Mutating an antibody Fv against a PepSY domain-containing protein

A lysine, long and positively charged, lies between a leucine and a valine on one strand of the target, a PepSY domain-containing protein from the Rhizobium/Agrobacterium group. The surface around it was the site considered here.

Target sequence: MVRPQVLDGVKSGRYRSLREVLANVNMPEGSRLIDVDLRHMTGGDFYLLTIKDVSGRFRTLKVDARTGKPP

Starting Fv: VH: EVQLVESGGGLVQPGGSLRLSCAASGFTFSSYAMTWVRQAPGKGLEWVSYINSGGSKIYYADSVKGRFTISRDNSKNTLYLQMNSLRAEDTAVYYCARLTKSYYGESIDVWGQGTLVTVSS VL: DIQMTQSPSSLSASVGDRVTITCQASQDIFGMLNWYQQKPGKAPKLLIYDTDTLHTGVPSRFSGSGSGTDFTFTISSLQPEDIATYYCQQDLNFRITFGQGTKVEIK

Modelled complex:
């Protein structure tokens, strides 16, 4: 949980906001967001978005936090 | 048909150099990240290097860092691996491979046939 | 680095048998796990990505499951053409790592 880091990065313009990211990700219809984590990995900073689809299956999406796009 | 074709393998002495090439066809090469994966005789798969679609992000396995250089020429649809200071443990089949572009990760969905590099006295 | 431990290293089974291979990651990889098939003398090919999603054209007898650090690959009814070595692979970060491989043979 890095909520202060995320808030600071979004406010400074370093990271795309979660609203911006969710608008672009085009999640499968009926999916809902369960969790968001920010990871500092070799190669950049990534949001890990946990979603639950209509069948009840959990999947994790990896989003470049700086661009809002796939890695 | 999507294809990756490696070339440039061969026999080389320790301390020598080789340059591998990988010709891509059947897809928009400039849109995909690429990787090299090697396999020593009788052994498993070992990741070697990564380059993103534009060439601005490049990463290496620790075993080859400082000796190998990955590059790409998007105008020629070609991926390269320059291998310097070769050692016996670099003996392997080298595969050129394409990474998927997805929020679900970067799996390897296309592999070349491989080219053999043998490093021996 | 994220280590991937695959077991068994080899197995022998009869045509029609259910075959199960396991793969354990050294840390949570959030389901970012792929399975590859490599037939003797050939390049690997992708079978399953994102834990349980079959790649296009892969027969339904292949399946995957798991979460966290523990993953399973299953062939529901082994066929002669399934003689191969199978690898798991994580792609949580760009430093890709593979399991050691499992060689599957027919009795």
């Amino acid at each position: 949980m890095v909520r202060p880091q995320v808030l600071d990065g979004v406010k400074s313009g370093r990271y795309r906001s979660l609203r911006e990211v969710l608008a672009n990700v085009n999640m499968p219809e009926g999916s809902r967001l369960i969790d968001v984590d920010l990871r500092h990995m070799t190669g950049g900073d990534f949001y890990l978005l946990t979603i639950k689809d209509v069948s009840g299956r959990f999947r994790t999406l990896k989003v470049d936090a700086r661009t809002g796009k796939p890695p | 048909e999507v294809q990756l074709v490696e070339s440039g393998g061969g026999l080389v002495q320790p301390g020598g150099s080789l340059r591998l090439s990988c010709a891509a066809s059947g897809f928009t090469f400039s849109s995909y990240a690429m990787t090299w994966v090697r396999q020593a005789p009788g052994k498993g798969l070992e990741w070697v290097s990564y380059i993103n679609s534009g060439g601005s992000k490049i990463y290496y396995a620790d075993s080859v860092k400082g000796r190998f250089t990955i590059s790409r020429d998007n105008s020629k649809n070609t991926l390269y691996l320059q291998m310097n200071s070769l050692r016996a443990e670099d003996t392997a089949v080298y595969y050129c491979a394409r990474l998927t572009k997805s929020y679900y990760g970067e799996s390897i969905d296309v592999w070349g046939q491989g080219t053999l590099v043998t490093v021996s006295s | 680095d994220i280590q991937m431990t695959q077991s068994p290293s080899s197995l022998s089974a009869s045509v029609g048998d259910r075959v199960t291979i396991t793969c354990q990651a050294s840390q949570d990889i959030f389901g970012m796990l792929n399975w590859y098939q490599q037939k003797p003398g050939k390049a690997p090919k992708l079978l399953i990505y994102d834990t349980d999603t079959l790649h296009t054209g892969v027969p339904s007898r292949f399946s995957g499951s798991g979460s966290g650090t523990d993953f399973t690959f299953t062939i529901s009814s082994l066929q002669p053409e399934d003689i191969a070595t199978y690898y798991c692979q994580q792609d949580l970060n760009f430093r890709i790592t593979f399991g050691q491989g499992t060689k599957v043979e027919i009795k």

All structures and outcomes described here were computed, and none was measured in an experiment. Numbering runs sequentially along each chain rather than by an antibody scheme. Binder residues are marked VH or VL, and unmarked residues belong to the target. Each design was made from, and compared with, the best one so far, called the reference.

1. VL Leu92, in CDR-L3, was mutated to Ile. Its contacts were unknown, because the starting Fv could not be placed reliably on the target. The mutation was predicted to impair binding. The variant had no dependable pose either, so the structures offered no explanation, and the leucine stayed.

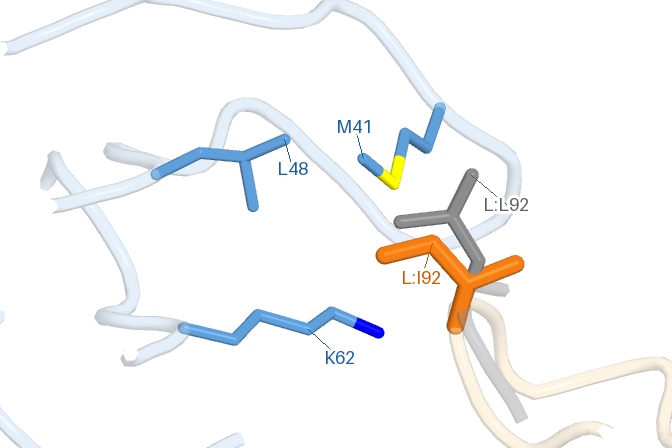
VL Leu92 to Ile near target Met41, Leu48 and Lys62, with the old side chain gray, the new one orange and target residues blue. These views use one predicted model apiece and draw its polar contacts as dashes; the text goes by what most predictions agree on, which may be fewer bonds.

2. VL Thr53, in CDR-L2 and likewise without assignable contacts, was mutated to Leu. Computed binding went up, and this design became the reference. The Fv now took a defined position, with VL Leu53 against Arg59. Arginine has a hydrocarbon stem beneath its charged tip, which probably suited leucine better than the shorter, polar threonine.

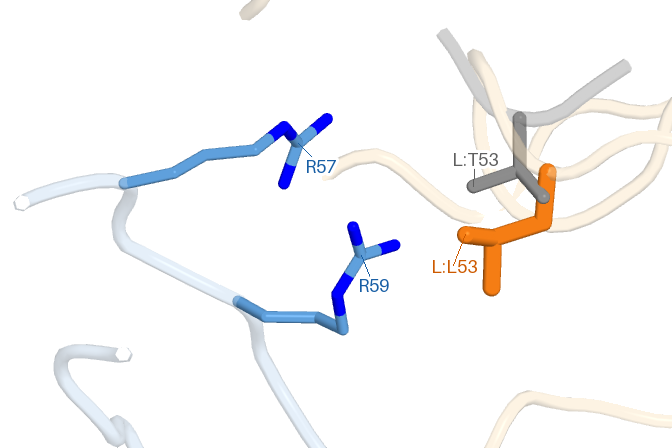
VL Thr53 to Leu, with target Arg57 and Arg59.

3. VH Gly55 to Ser, in CDR-H2, was paired with VL Thr51 to His, in CDR-L2. The glycine had no consistent contact, and the threonine grazed Arg57. The pair was computed to be favorable and was carried forward. VH Ser55 also found no regular partner, while VL His51 only brushed Arg59. These contacts did not explain the gain.

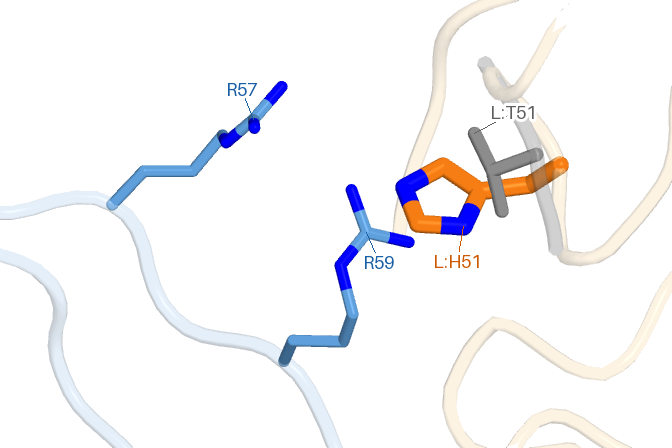
VL Thr51 to His, with target Arg57 and Arg59.

4. VH Tyr103 to Ser, in CDR-H3, came with VL Phe30 to Tyr, in CDR-L1. VH Tyr103 had lain against Val25, Leu61, Val63, Lys69 and Pro70 and hydrogen-bonded to the backbones of Lys62 and Gly68. VL Phe30 had covered Arg39, Leu48 and Thr60. The design was predicted to bind far worse and was dropped. No reliable pose remained. Serine probably could not fill the space left by the ring, although the added hydroxyl in VL may also have contributed.

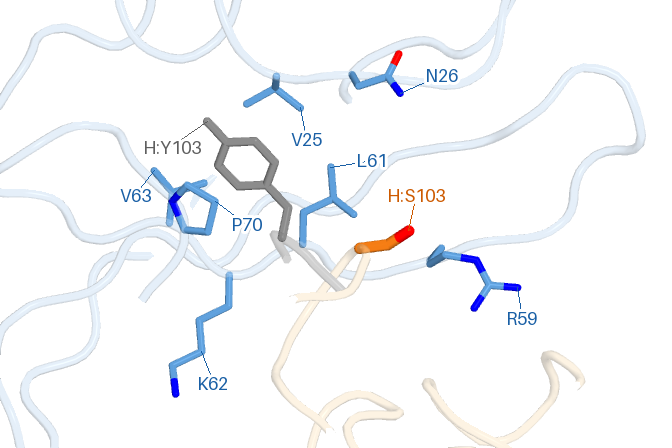
VH Tyr103 to Ser, overlaid on the reference pose, with target Val25, Leu61, Lys62, Val63 and Pro70.

5. VL Asp91, a CDR-L3 residue in marginal contact with Lys62, was mutated to Ser. Computed binding went down sharply, and the reference stood. The Fv could no longer be placed with confidence. So slight a contact did not account for so large an effect in this sequence background.

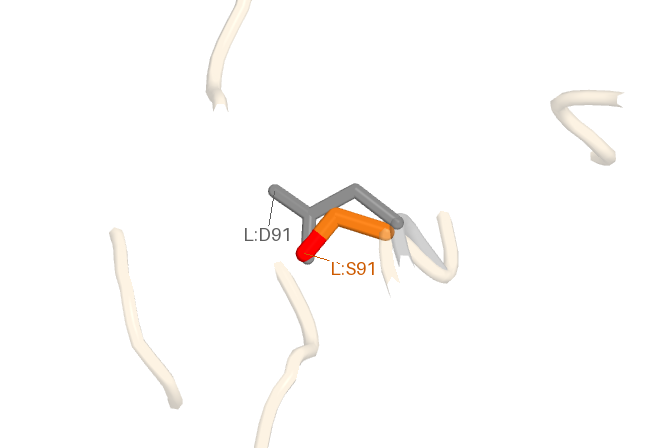
VL Asp91 to Ser, overlaid on the reference pose, with no target residue near enough to draw.

6. VL Met32 to Leu, in CDR-L1, was combined with VL Leu53 to Gln. The methionine had rested on Thr60 and Lys62, and VL Leu53 on Arg59. The combination was expected to hurt binding greatly and was discarded. Its pose was uncertain. A branched leucine may have fitted less well than flexible methionine, or glutamine may have weakened the nonpolar contact with Arg59.

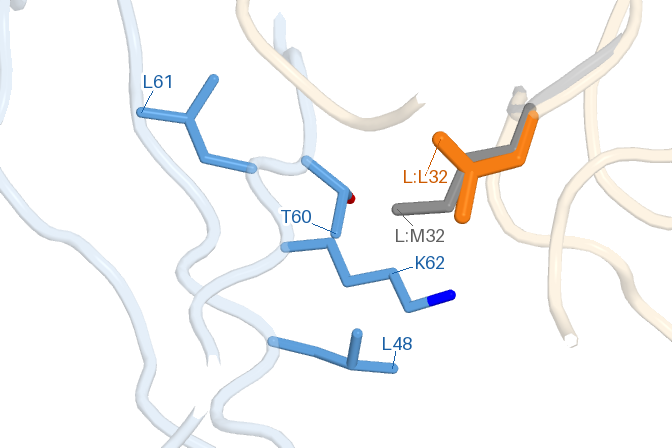
VL Met32 to Leu, overlaid on the reference pose, with target Leu48, Thr60, Leu61 and Lys62.

7. VH Ser53 was mutated to Tyr in CDR-H2, and VL Phe94 to Leu in CDR-L3. The serine had no lasting contact, whereas the phenylalanine touched Thr42, Gly43, Phe46 and Pro71. This design was predicted to bind better and became the reference. VH Tyr53 gained no stable contact, and VL Leu94 kept only Thr42 and Gly43. Elsewhere, VL Asn93 settled against Met41 and VL Asp52 lost a salt bridge to Arg57. The smaller leucine may have let its loop sit differently, but neither mutation was tested alone.

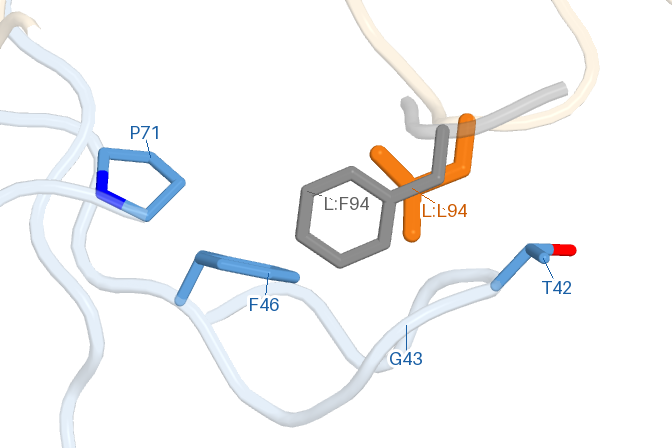
VL Phe94 to Leu, with target Thr42, Gly43, Phe46 and Pro71.

8. VL Leu53 to Glu and VL Leu94 to His replaced two leucines, the first lying on Arg59 and the second on Thr42 and Gly43. The pair was computed to be strongly unfavorable, so both leucines stayed. VL Glu53 still lay along Arg59 and even formed a salt bridge with it, but VL His94 kept only Gly43, and VL Asn93 left Met41. The new charge pair may not have repaid the cost of removing water from polar groups.

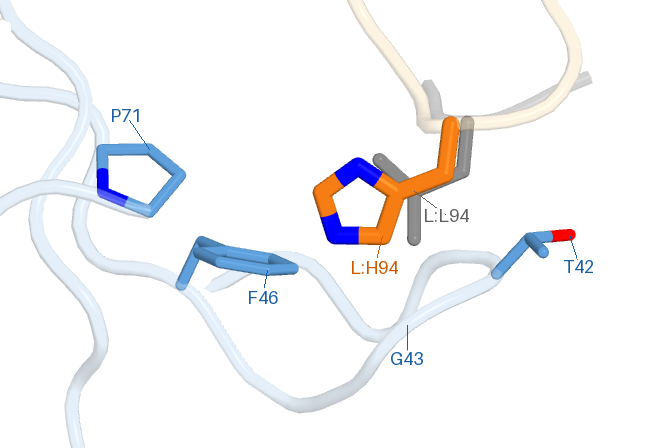
VL Leu94 to His, with target Thr42, Gly43, Phe46 and Pro71.

9. VL Asp52 to Phe, in CDR-L2, accompanied VL Leu94 to Arg. The aspartate had formed a salt bridge with Arg59, and the leucine had touched Thr42 and Gly43. The mutations were predicted to impair binding severely and were not kept. No trustworthy pose emerged. Removing a negative partner of Arg59 was a plausible cause, though it could not be separated from the second change.

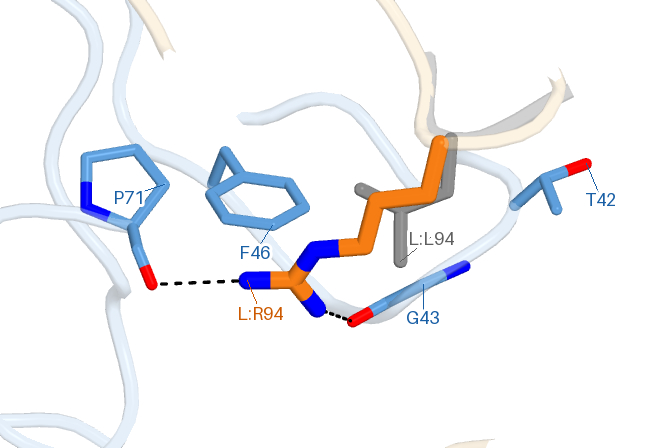
VL Leu94 to Arg, with target Thr42, Gly43, Phe46 and Pro71.

10. VH Lys101 to Gln and VH Ser102 to Asn, both in CDR-H3, were joined by VL Asp91 to Ser. The old residues made only glancing contacts: the first with Pro70, the second with Lys62, Pro70 and Pro71, and the third with Lys62. Computed binding went up, and all three mutations entered the reference. The new VH residues remained peripheral, but the backbone of VL Ser91 hydrogen-bonded to Lys62, VH Glu106 exchanged its Pro71 contact for a salt bridge with Lys62, and VL Leu92 reached Leu48. VH Tyr103 lost its bond to Gly68, and VL Asn93 its contact with Met41. Since the same VL mutation was unfavorable alone in design 5, its effect apparently depended on the surrounding sequence.

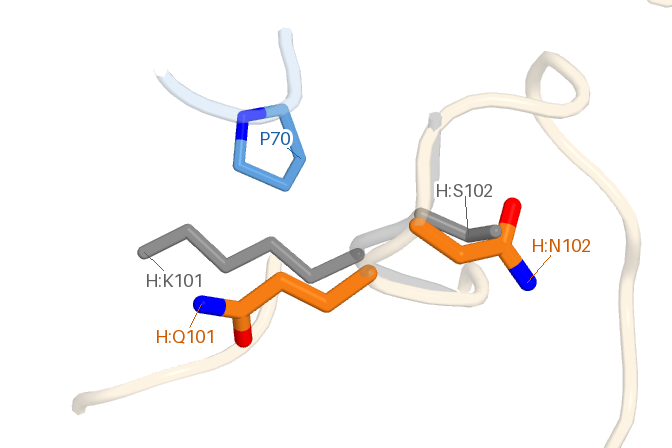
VH Ser102 to Asn and VH Lys101 to Gln, with target Pro70.

11. VH Asn102 to Ser, VH Glu106 to Gln and VL Asn93 to Leu were made together. The old residues had, respectively, skimmed Pro70 and Pro71, paired with the charge of Lys62, and hydrogen-bonded to Thr42. The design was predicted to bind worse and was set aside. VH Ser102 still skimmed the prolines, neutral VH Gln106 only grazed Pro71, and VL Leu93 lay on Met41. VH Tyr103 regained its bond to Gly68, but VL Ser91 lost Lys62 and VL Leu92 lost Leu48. The penalty may have reflected several losses acting together.

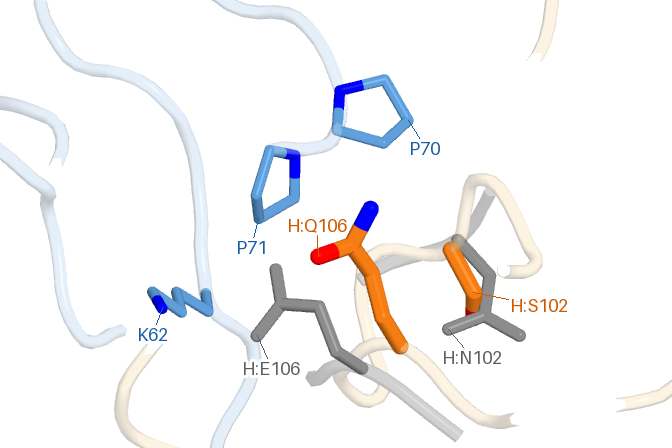
VH Glu106 to Gln and VH Asn102 to Ser, with target Lys62, Pro70 and Pro71.

12. VL Asp52, the salt-bridge partner of Arg59, was mutated to Lys, and VL Asn93, hydrogen-bonded to Thr42, to Tyr. Computed binding went down steeply, leaving the reference unchanged. The variant had no well-defined pose. A positive charge beside Arg59 probably turned attraction into repulsion, and the bulky tyrosine may have added strain.

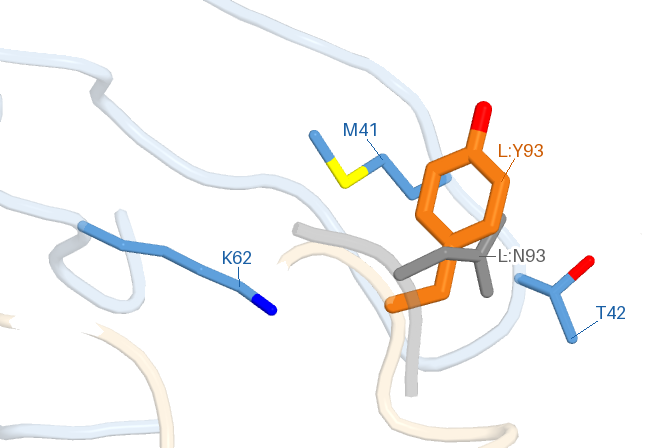
VL Asn93 to Tyr, with target Met41, Thr42 and Lys62.

13. VH Tyr104 to Trp, in CDR-H3, was paired with VL Asp52 to Leu. The tyrosine had rested on Arg59 and Leu61, and the aspartate had paired with Arg59. The design was computed to be highly unfavorable and was dropped. VH Trp104 spread across Pro28, Ile51, Arg59, Thr60 and Leu61, VL Leu52 lay on Arg57, and VH Tyr103 bonded to Gly68 again. However, Arg59 lost VL Leu53 and its hydrogen bond from the VL Asp50 backbone, and Lys62 lost its bond with VL Ser91. Broader aromatic contact apparently did not compensate.

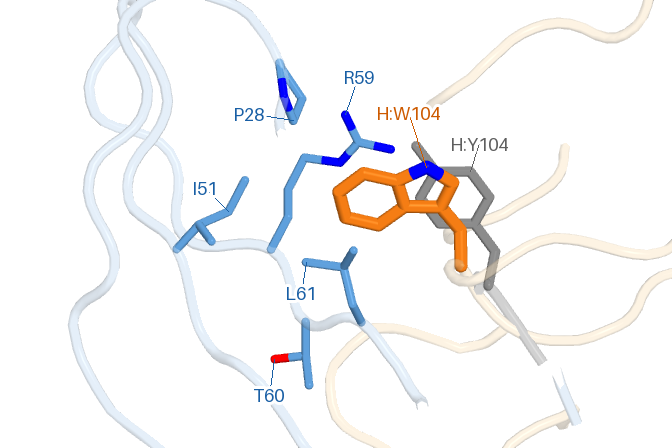
VH Tyr104 to Trp, with target Pro28, Ile51, Arg59, Thr60 and Leu61.

14. VL Asn93 to Ser and VL Leu94 to Lys altered two neighbors of Thr42, one hydrogen-bonded to it and the other resting against it. Predicted binding was about the same, and the reference was retained. VL Ser93 lightly touched Thr42 and Lys62, while VL Lys94 lay along Thr42 and Gly43, its stem perhaps standing in for leucine. The salt bridge from VH Lys57 to Asp64 and the bond from VL Ser91 to Lys62 disappeared, suggesting that neither was essential.

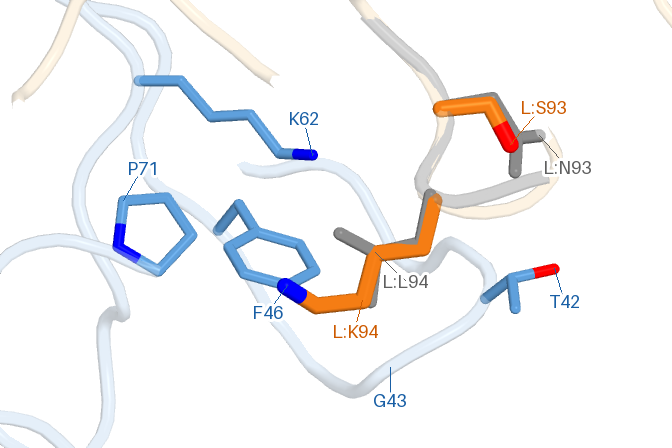
VL Leu94 to Lys and VL Asn93 to Ser, with target Thr42, Gly43 and Lys62.

15. VL Asp52, which paired with Arg59, was mutated to Leu on its own. This was predicted to impair binding, and the aspartate stayed. VL Leu52 turned to Arg57, while Arg59 lost the salt bridge, the backbone bond from VL Asp50, and its packing with VL Leu53 and VH Tyr104. The aspartate therefore seemed to hold the arginine in place for other partners. The penalty was milder than in design 13, implying that the tryptophan there had carried a further cost.

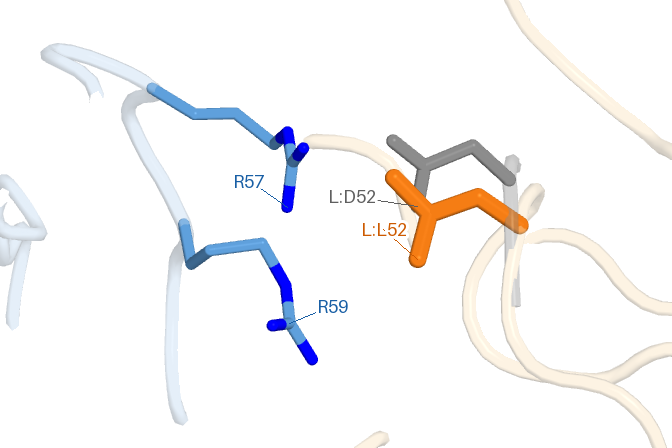
VL Asp52 to Leu, with target Arg57 and Arg59.

16. VH Asn102 and VL Leu92 were each mutated to Asp. The asparagine had brushed Pro70 and Pro71, and the leucine had lain on Met41 and Leu48 with its backbone bonded to Lys62. The pair was expected to hurt binding and was not adopted. VH Asp102 remained peripheral. VL Asp92 kept the backbone bond and formed a salt bridge with Arg39, and VL Leu94 reached Gly43, but Lys62 lost its links to VH Glu106 and VL Ser91. A charge pair was probably a poor exchange for covering two nonpolar side chains.

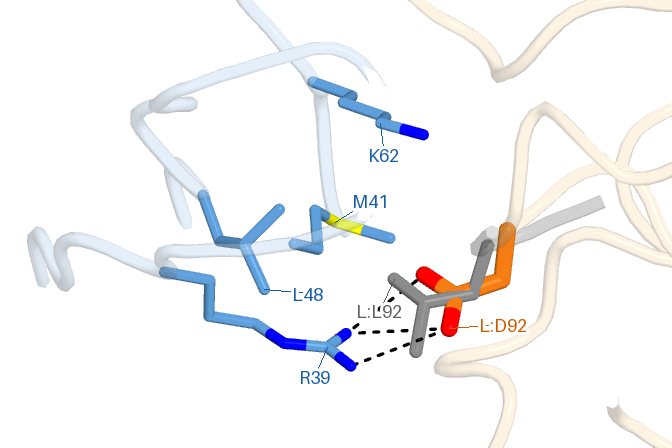
VL Leu92 to Asp, with target Arg39, Met41, Leu48 and Lys62.

17. VH Gln101, which grazed Pro70, was mutated to Arg, and VL Asn93, bonded to Thr42, to Lys. Computed binding was essentially unchanged, so the reference stood. VH Arg101 made only faint contact with Pro70, as did VL Lys93 with Met41. The salt bridges of VH Lys57 and VH Glu106 were lost, along with the VL Ser91 hydrogen bond, so these interactions appeared dispensable here.

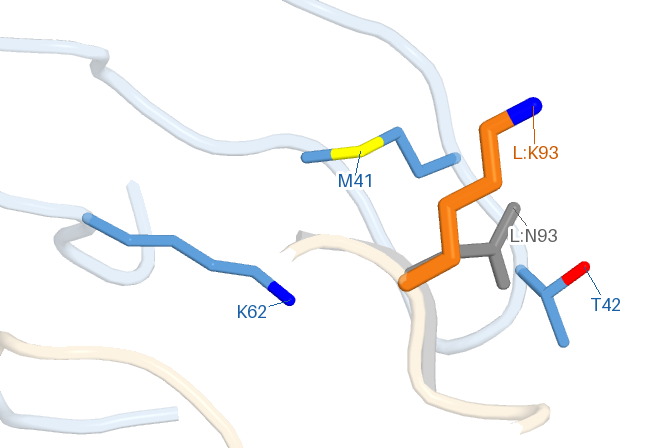
VL Asn93 to Lys, with target Met41, Thr42 and Lys62.

18. VH Tyr103 to Asn was combined with VL Leu94 to Arg. The tyrosine had contacted Val25, Leu61, Val63, Lys69 and Pro70, pairing backbone to backbone with Lys62, and the leucine had touched Thr42. The design was predicted to bind worse and was discarded. VH Asn103 kept Val25, Leu61 and the backbone pairing and added bonds to the Asn26 and Lys62 backbones, but gave up Val63, Lys69 and Pro70. VL Arg94 reached Phe46, bonded to the Gly43 and Pro71 backbones and paired with Asp64, while VH Lys57 lost Gly43 and Asp64 and came near the like-charged Arg66. The added polar bonds apparently could not offset the missing ring, the displaced lysine, or both.

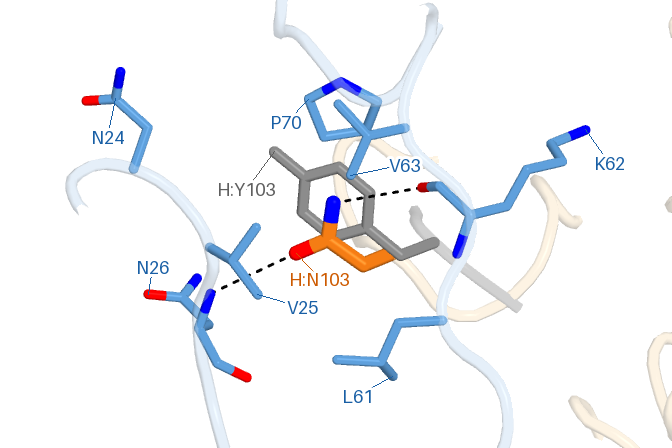
VH Tyr103 to Asn, with target Val25, Asn26, Leu61, Lys62, Val63 and Pro70.

Design 10 was the best overall, with a confidently modelled interface and far better predicted binding than the start. It carried VH Ser53 to Tyr, VH Gly55 to Ser, VH Lys101 to Gln, VH Ser102 to Asn, VL Thr51 to His, VL Thr53 to Leu, VL Asp91 to Ser and VL Phe94 to Leu.

Final Fv: VH: EVQLVESGGGLVQPGGSLRLSCAASGFTFSSYAMTWVRQAPGKGLEWVSYINYGSSKIYYADSVKGRFTISRDNSKNTLYLQMNSLRAEDTAVYYCARLTQNYYGESIDVWGQGTLVTVSS VL: DIQMTQSPSSLSASVGDRVTITCQASQDIFGMLNWYQQKPGKAPKLLIYDHDLLHTGVPSRFSGSGSGTDFTFTISSLQPEDIATYYCQQSLNLRITFGQGTKVEIK

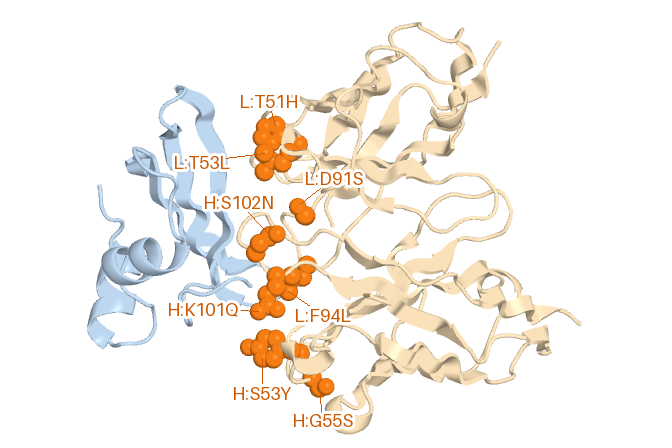
The whole final complex, with the target pale blue, the binder pale orange and side chains that differ from the start as orange spheres.

The predictions favored a binder that covered the strand from Arg59 to Val63. This meant tyrosine at VH 103 against Val25, Leu61, Val63 and Pro70, and mixed company for Arg59: aspartates at VL 50 and VL 52 for its charge, with VL Leu53 and VH Tyr104 for packing. VL Phe30, VL Met32 and VL Leu92 supplied nonpolar contact around Met41, Leu48 and Thr60, while the backbones of VH Tyr103 and VL Leu92 bonded to Lys62. VH Lys57, VH Tyr59 and VL residues 93 to 95 met the loop at Thr42 and Gly43, where some substitutions at VL 93 and VL 94 were tolerated.

The predictions argued against removing the acid at VL 52 and, on the evidence of combined mutations, against shrinking VH Tyr103, enlarging VH Tyr104 or making VL 53 or VL 92 polar. Serine at VL 91 was favored only alongside other changes. Designs that gained a salt bridge by giving up a leucine at the interface were consistently predicted to bind worse.